Q: The target is acylphosphatase from Bacillota: MVLRYHMLVSGLVQGVGFRYFVWQNALRLHLTGWVKNLDSGDVELEAEGPADQLDTFIKQVEKGSRFSRVEFVKVDAIEPTHSHSFEILN

The starting nanobody, numbered sequentially along its chain, is: QVQLVESGGGLVQAGGSLRLSCAASGFTGSIIMNAWYRQAPGKEREWVAAIQTSTGKKKYADSVKGRFTISRDNAKNTVYLQMNSLKPEDTAVYYCYVAASTTYWGQGTQVTVSA

Co-folded model of the target and the binder:
């Protein structure tokens, strides 16, 4: 079953390689979507794929990368868009 | 059958406390996050508090920090919102929110705080 999530990540997550970490994990799990920095200091992303790969991905995002500090991940289920790539938008 | 059963709303005087509950049942997949939203008359629905099920991490809107506490009983699949030091501006319909395979909303419970 293909699912899609919108995620808003707060914490020390900009300027620490976090978007690259997200991108690497999405590709490793064969997920599509995008990730970008927001002016607020948050990181925003959408990820789409099989439910079990998404579950693993969300846990990786919640844990964060070595140099990041993820304080919270706000998750919303949204309609799949049938995207074909995972992109860093900024 | 997915069910969200909210309780604990009511009328309370300013400075009082209420505890909201949202019992979740019938989910076929994992619950990722629980949250509470609220909507005052004539205003947009706003996020109040959330808890990640996997990590137990919590986040609060600035307007409720230090007064409200979200918690979760994993065995009962129930989330709570302890609301202390209530103010008239906290008056709203409070909605339980669950992020799982899709988004689920409760029907809402009215909280009224009188001066």

A: All structures and binding effects here are computed rather than measured.

Q: Could A50V/K57R/S101P weaken the interaction with the target?

A: Yes, it likely weakens it greatly. In CDR2, A50 originally rests against target F72 and K57 hydrogen-bonds to the target's V70 backbone, while S101 in CDR3 makes little contact. The variant has no reliable docking, so no single mutation can be blamed.

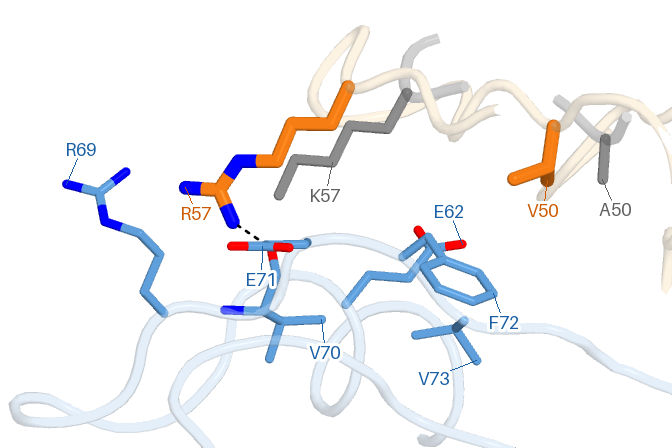
K57R and A50V near target V70 and F72, with old side chains gray, new ones orange and target residues blue. Dashes in these pictures mark polar contacts in a single prediction; the text follows the consensus of the predictions, so the two can differ.

Q: Does S30R sacrifice binding strength?

A: No, predicted strength improves greatly. S30 in CDR1 has no lasting contact, whereas arginine forms a salt bridge with target D55 and lies against target K59. The bridge apparently outweighs that nearby positive charge. This becomes the best design so far.

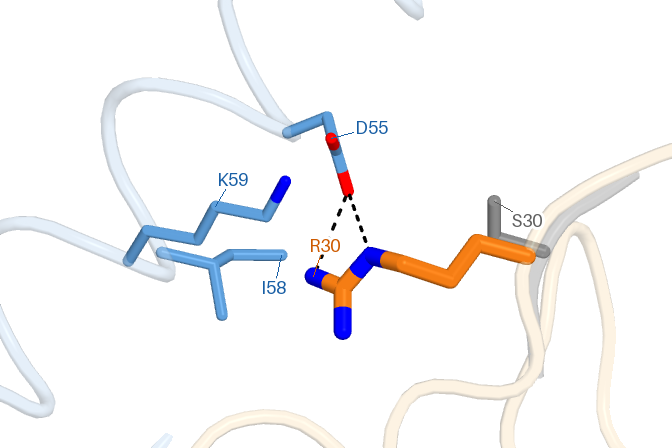
S30R with target D55, I58 and K59.

Q: Does K58T make the binder stick better?

A: No, predicted binding stays roughly where it is. Either side chain at this CDR2 position only grazes target F72, so little is at stake. The mutation is not kept.

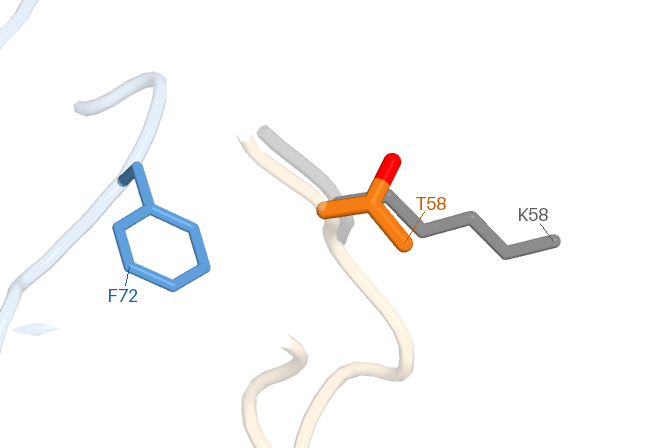
K58T beside target F72.

Q: Is binding preserved with A50F?

A: No, it is predicted to fall sharply. The ring reaches target K74 as well as F72, but binder K59 loses its hydrogen bond to target S10, and binder R30 and A99 lose packing. The bulk probably nudges the partners out of register.

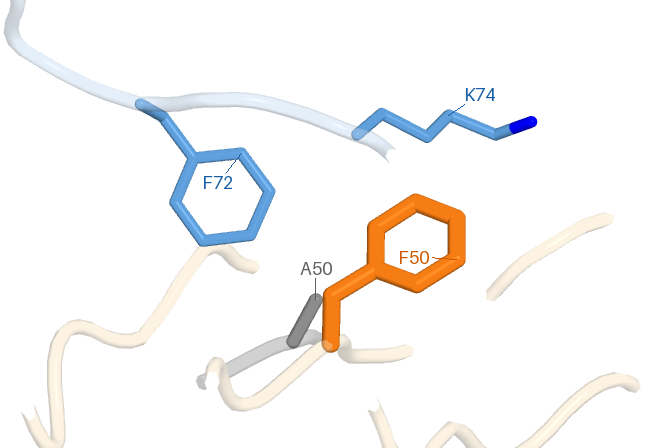
A50F with target F72 and K74.

Q: Could K58I/Y97W/T103I weaken the interaction?

A: Yes, it likely weakens it greatly. In CDR3, tryptophan lacks the hydroxyl that Y97 offers target D76, and that hydrogen bond disappears, as does the one from binder K59 to target S10. I103 gains packing against target D76 and A77, while I58 stays peripheral. The lost bonds are plausible causes, though nothing separates the mutations.

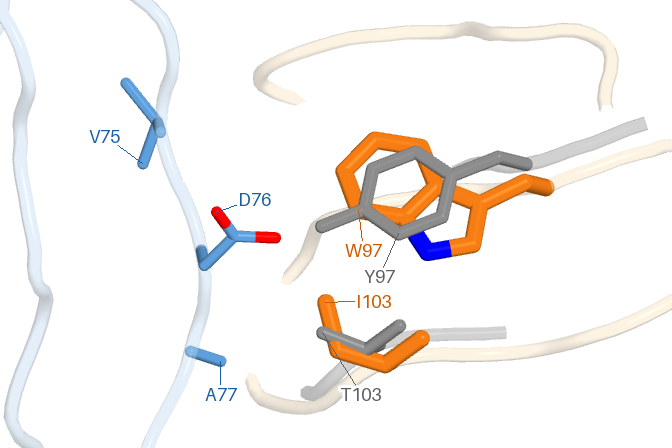
Y97W and T103I with target V75, D76 and A77.

Q: Does R30D/S54N/A99W cost binding strength?

A: Yes, predicted strength drops steeply, and no dependable binding arrangement emerges. Previously, R30 pairs with target D55, S54 hydrogen-bonds to target E62, and A99 sits against target V75. Aspartate could repel D55 and tryptophan could crowd V75, but each mutation's share is unknown.

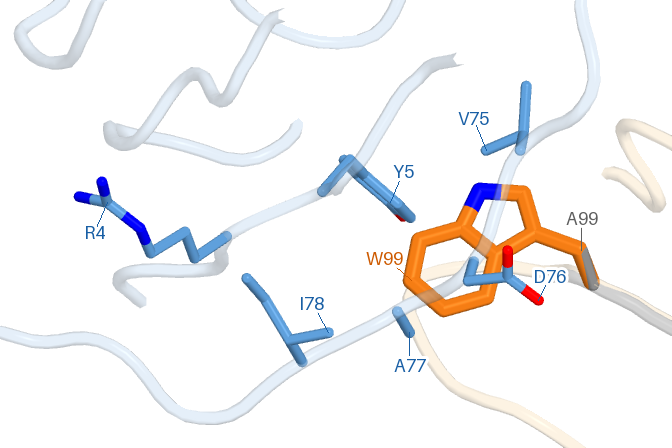
A99W, overlaid on the earlier design's pose, near target Y5, V75 and D76.

Q: Does Q52S/T55S/T103N make the binder stick better?

A: Yes, predicted binding improves. In CDR2, Q52 lies across target E62, F72 and V73, bonding to the V73 backbone; serine trades this for a hydrogen bond to E62. N103 turns a glancing contact into packing and a backbone hydrogen bond with target A77, while position 55 stays marginal. Either new bond may help. All three mutations carry forward into the best design so far.

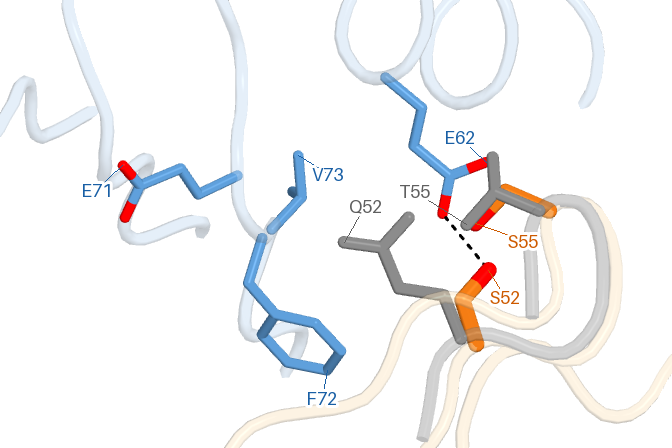
Q52S and T55S near target E62, F72 and V73.

Q: Is binding preserved with M33Q/K58T?

A: Yes, it is predicted to be essentially preserved. M33 in CDR1 leans on target F72 and K74. Glutamine keeps F72 and exchanges K74 for hydrogen bonds to the target backbone at V73 and V75, seemingly an even trade. T58 again only skims F72. Neither mutation is kept.

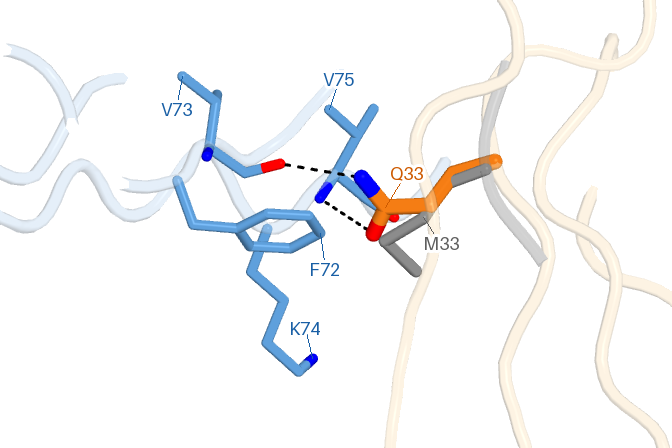
M33Q with target F72, V73, K74 and V75.

Q: Could I32M/K57Y weaken the interaction?

A: Yes, it likely weakens it severely. I32 in CDR1 nestles among target Y5, I58 and V75, and unbranched methionine misses V75. Y57 meets target F72 but gives up lysine's hydrogen bond to the V70 backbone. Either loss could matter.

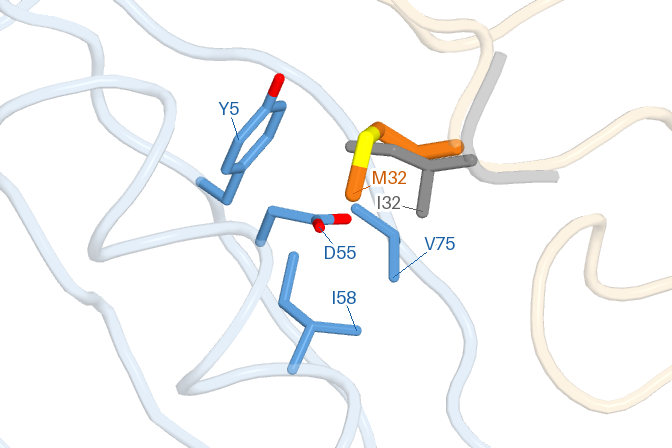
I32M among target Y5, D55, I58 and V75.

Q: Does I32A/S52W/Y97M sacrifice binding strength?

A: Yes, a large loss is predicted, with no trustworthy placement on the target. The mutations shrink the side chain filling the target's Y5, I58 and V75 patch and remove the hydroxyls bonded to target E62 and D76. Together that is probably too much to lose.

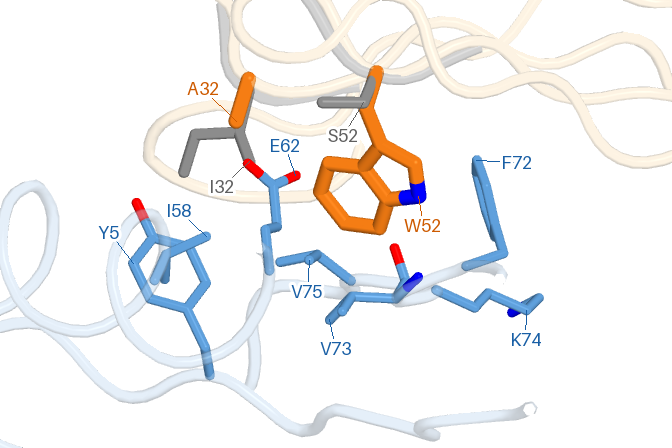
S52W and I32A, overlaid on the earlier design's pose, near target Y5, I58, E62 and V75.

Q: Does A50G/S55N make the binder stick better?

A: Yes, predicted binding improves. Glycine mostly relinquishes alanine's contact with target F72, and the binder's framework W47 now packs against that ring. N55, like serine, hardly reaches target E62. Making room for F72 would fit the poor showing of variants with valine or phenylalanine at 50, though glycine is not tested alone. This is now the best design so far.

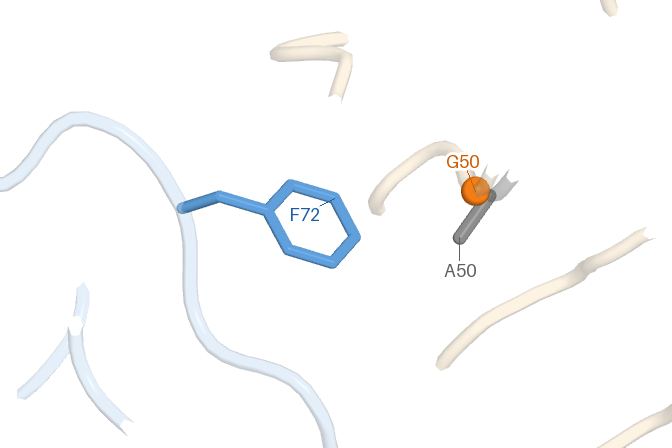
A50G beside target F72.

Q: Is binding preserved with A99E?

A: No, it is predicted to fall drastically, and no convincing complex forms. A99 in CDR3 only brushes target V75. A longer, charged side chain may be poorly accommodated between that hydrophobic residue and the target's acidic D76.

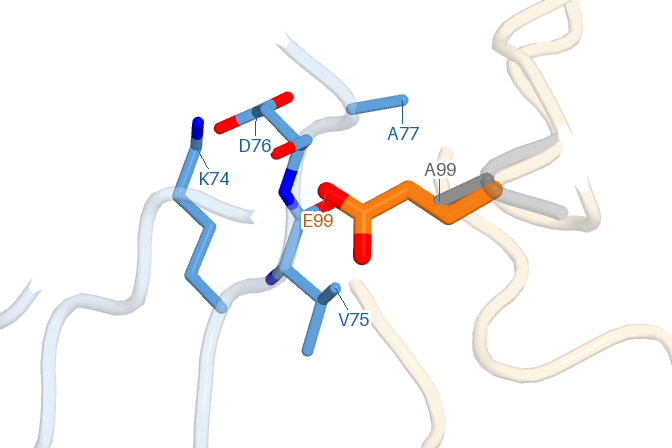
A99E, overlaid on the earlier design's pose, near target K74, V75, D76 and A77.

Q: Could I32T weaken the interaction?

A: Yes, it likely weakens it. Threonine retains target I58 and V75 but loses Y5. Being smaller and more polar, it probably fills this hydrophobic patch less well.

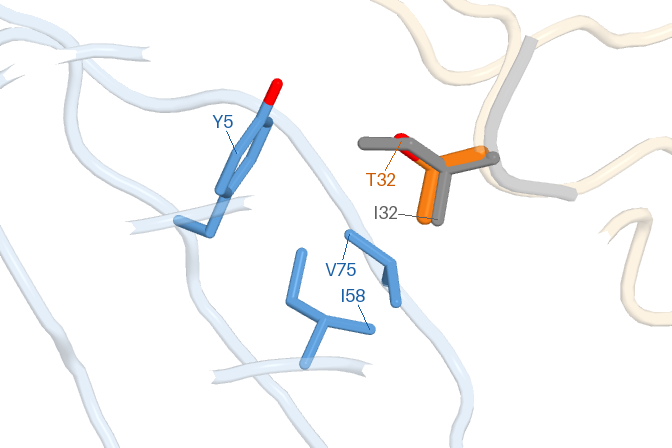
I32T with target Y5, I58 and V75.

Q: Does K57R/S101P sacrifice binding strength?

A: Yes, predicted strength declines. R57 keeps the hydrogen bond to the target's V70 backbone and adds packing with E71, while P101 settles against target L3, which serine scarcely reaches. These contacts do not explain the decline.

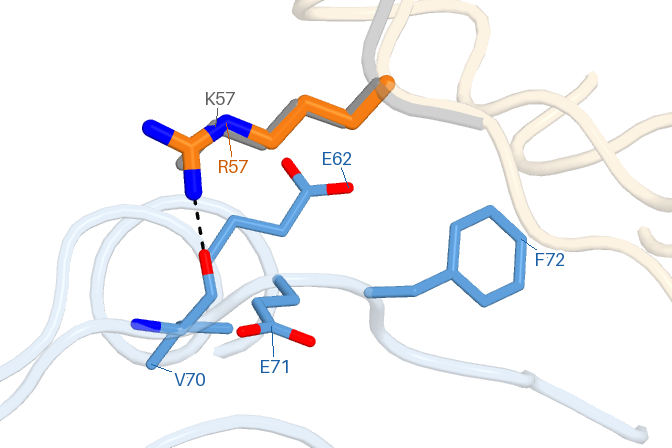
K57R near target E62, V70, E71 and F72.

Q: Does K59Y in the binder make it stick better?

A: No, predicted binding is much worse. This CDR2 lysine rests on target F72. Tyrosine spreads across target E71, F72 and V73 and hydrogen-bonds to E62, and further bonds appear elsewhere. However, binder I32 loses target V75, and binder M33 loses target F72 and K74. The new contacts seem to come at the expense of more valuable central packing.

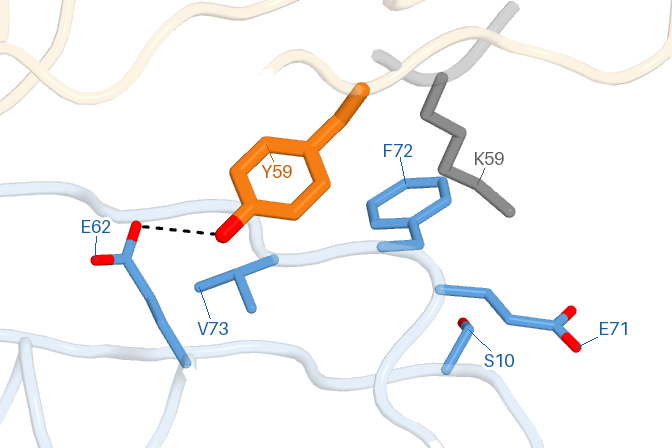
Binder K59Y near target S10, E62, E71, F72 and V73.

Q: Is binding preserved with M33Q/K57N?

A: Yes, the prediction is essentially unchanged. Q33 again swaps packing on target K74 for backbone bonds to V73 and V75, and N57 bonds to the target backbone at E71 instead of V70. Binder K59 regains target S10, while W47 loses target F72. The exchanges appear to balance, and neither mutation is kept.

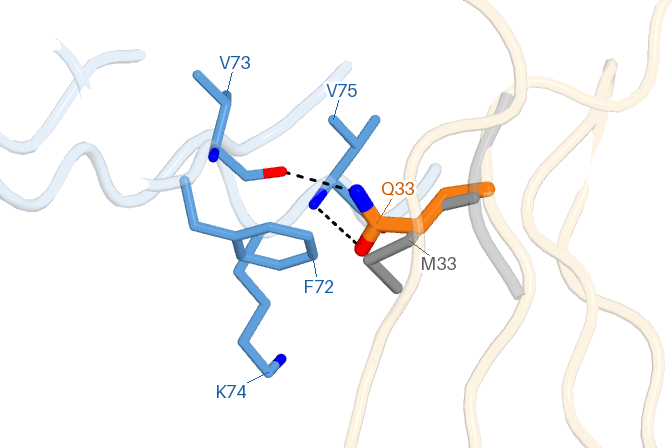
M33Q beside target F72, V73, K74 and V75.

Q: Could S54T/K59Q/T102N weaken the interaction?

A: Unlikely; it should stay similar. T54 retains the hydrogen bond to target E62 and adds packing there. Q59 stays against target F72 and hydrogen-bonds to S10, while position 102 in CDR3 remains at the fringe of target A77. With the existing contacts maintained but no predicted gain, these mutations are not kept.

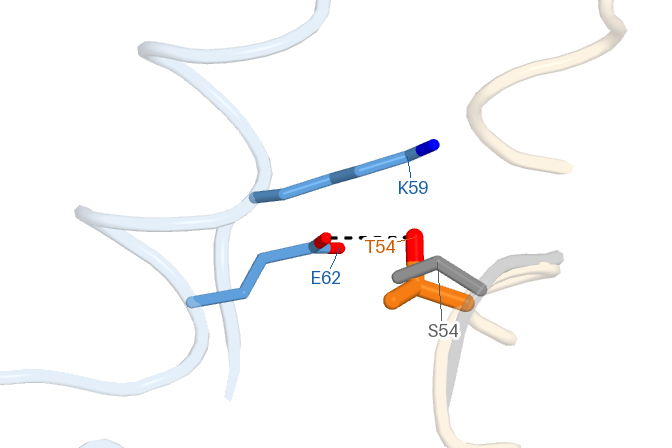
S54T with target K59 and E62.

Q: Which design comes out best overall?

A: The one carrying S30R/A50G/Q52S/T55N/T103N relative to the start. It has a confidently modelled interface and is predicted to bind far better than the starting nanobody.

Its sequence is: QVQLVESGGGLVQAGGSLRLSCAASGFTGRIIMNAWYRQAPGKEREWVAGISTSNGKKKYADSVKGRFTISRDNAKNTVYLQMNSLKPEDTAVYYCYVAASTNYWGQGTQVTVSA

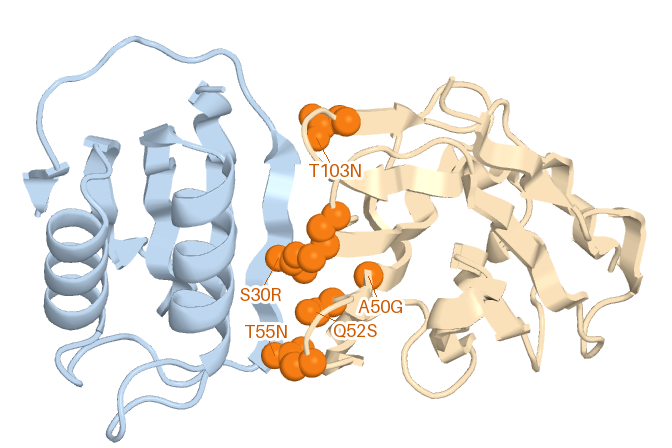
The final complex, with the target pale blue, the binder pale orange and side chains that differ from the start as orange spheres.

Q: What does this target want from a binder?

A: The predictions favor a snug fit along the target strand from E71 to A77, with polar anchors on the neighboring helix. Binder position 32 suits a branched hydrophobic side chain, isoleucine, that spans target Y5, I58 and V75. Binder M33, W47 and K59 surround target F72, apparently best with a tiny residue at 50, and binder Y37 hydrogen-bonds to target K74.

On the helix, the predictions favor arginine at binder 30 for target D55, and small hydroxyl side chains at 52 and 54 for target E62. Binder Y97 supplies a hydroxyl to target D76, K57 and N103 bond to the target backbone at V70 and A77, and the backbone of binder A100 bonds to target Y5. Glutamine appears tolerated at binder 33 and 59, as does threonine at 58.

The predictions disfavor aromatic bulk at binder 50 or 59, a smaller polar residue at 32, and glutamate at 99. Added contacts are a poor guide when they displace the packing around target F72 and V75.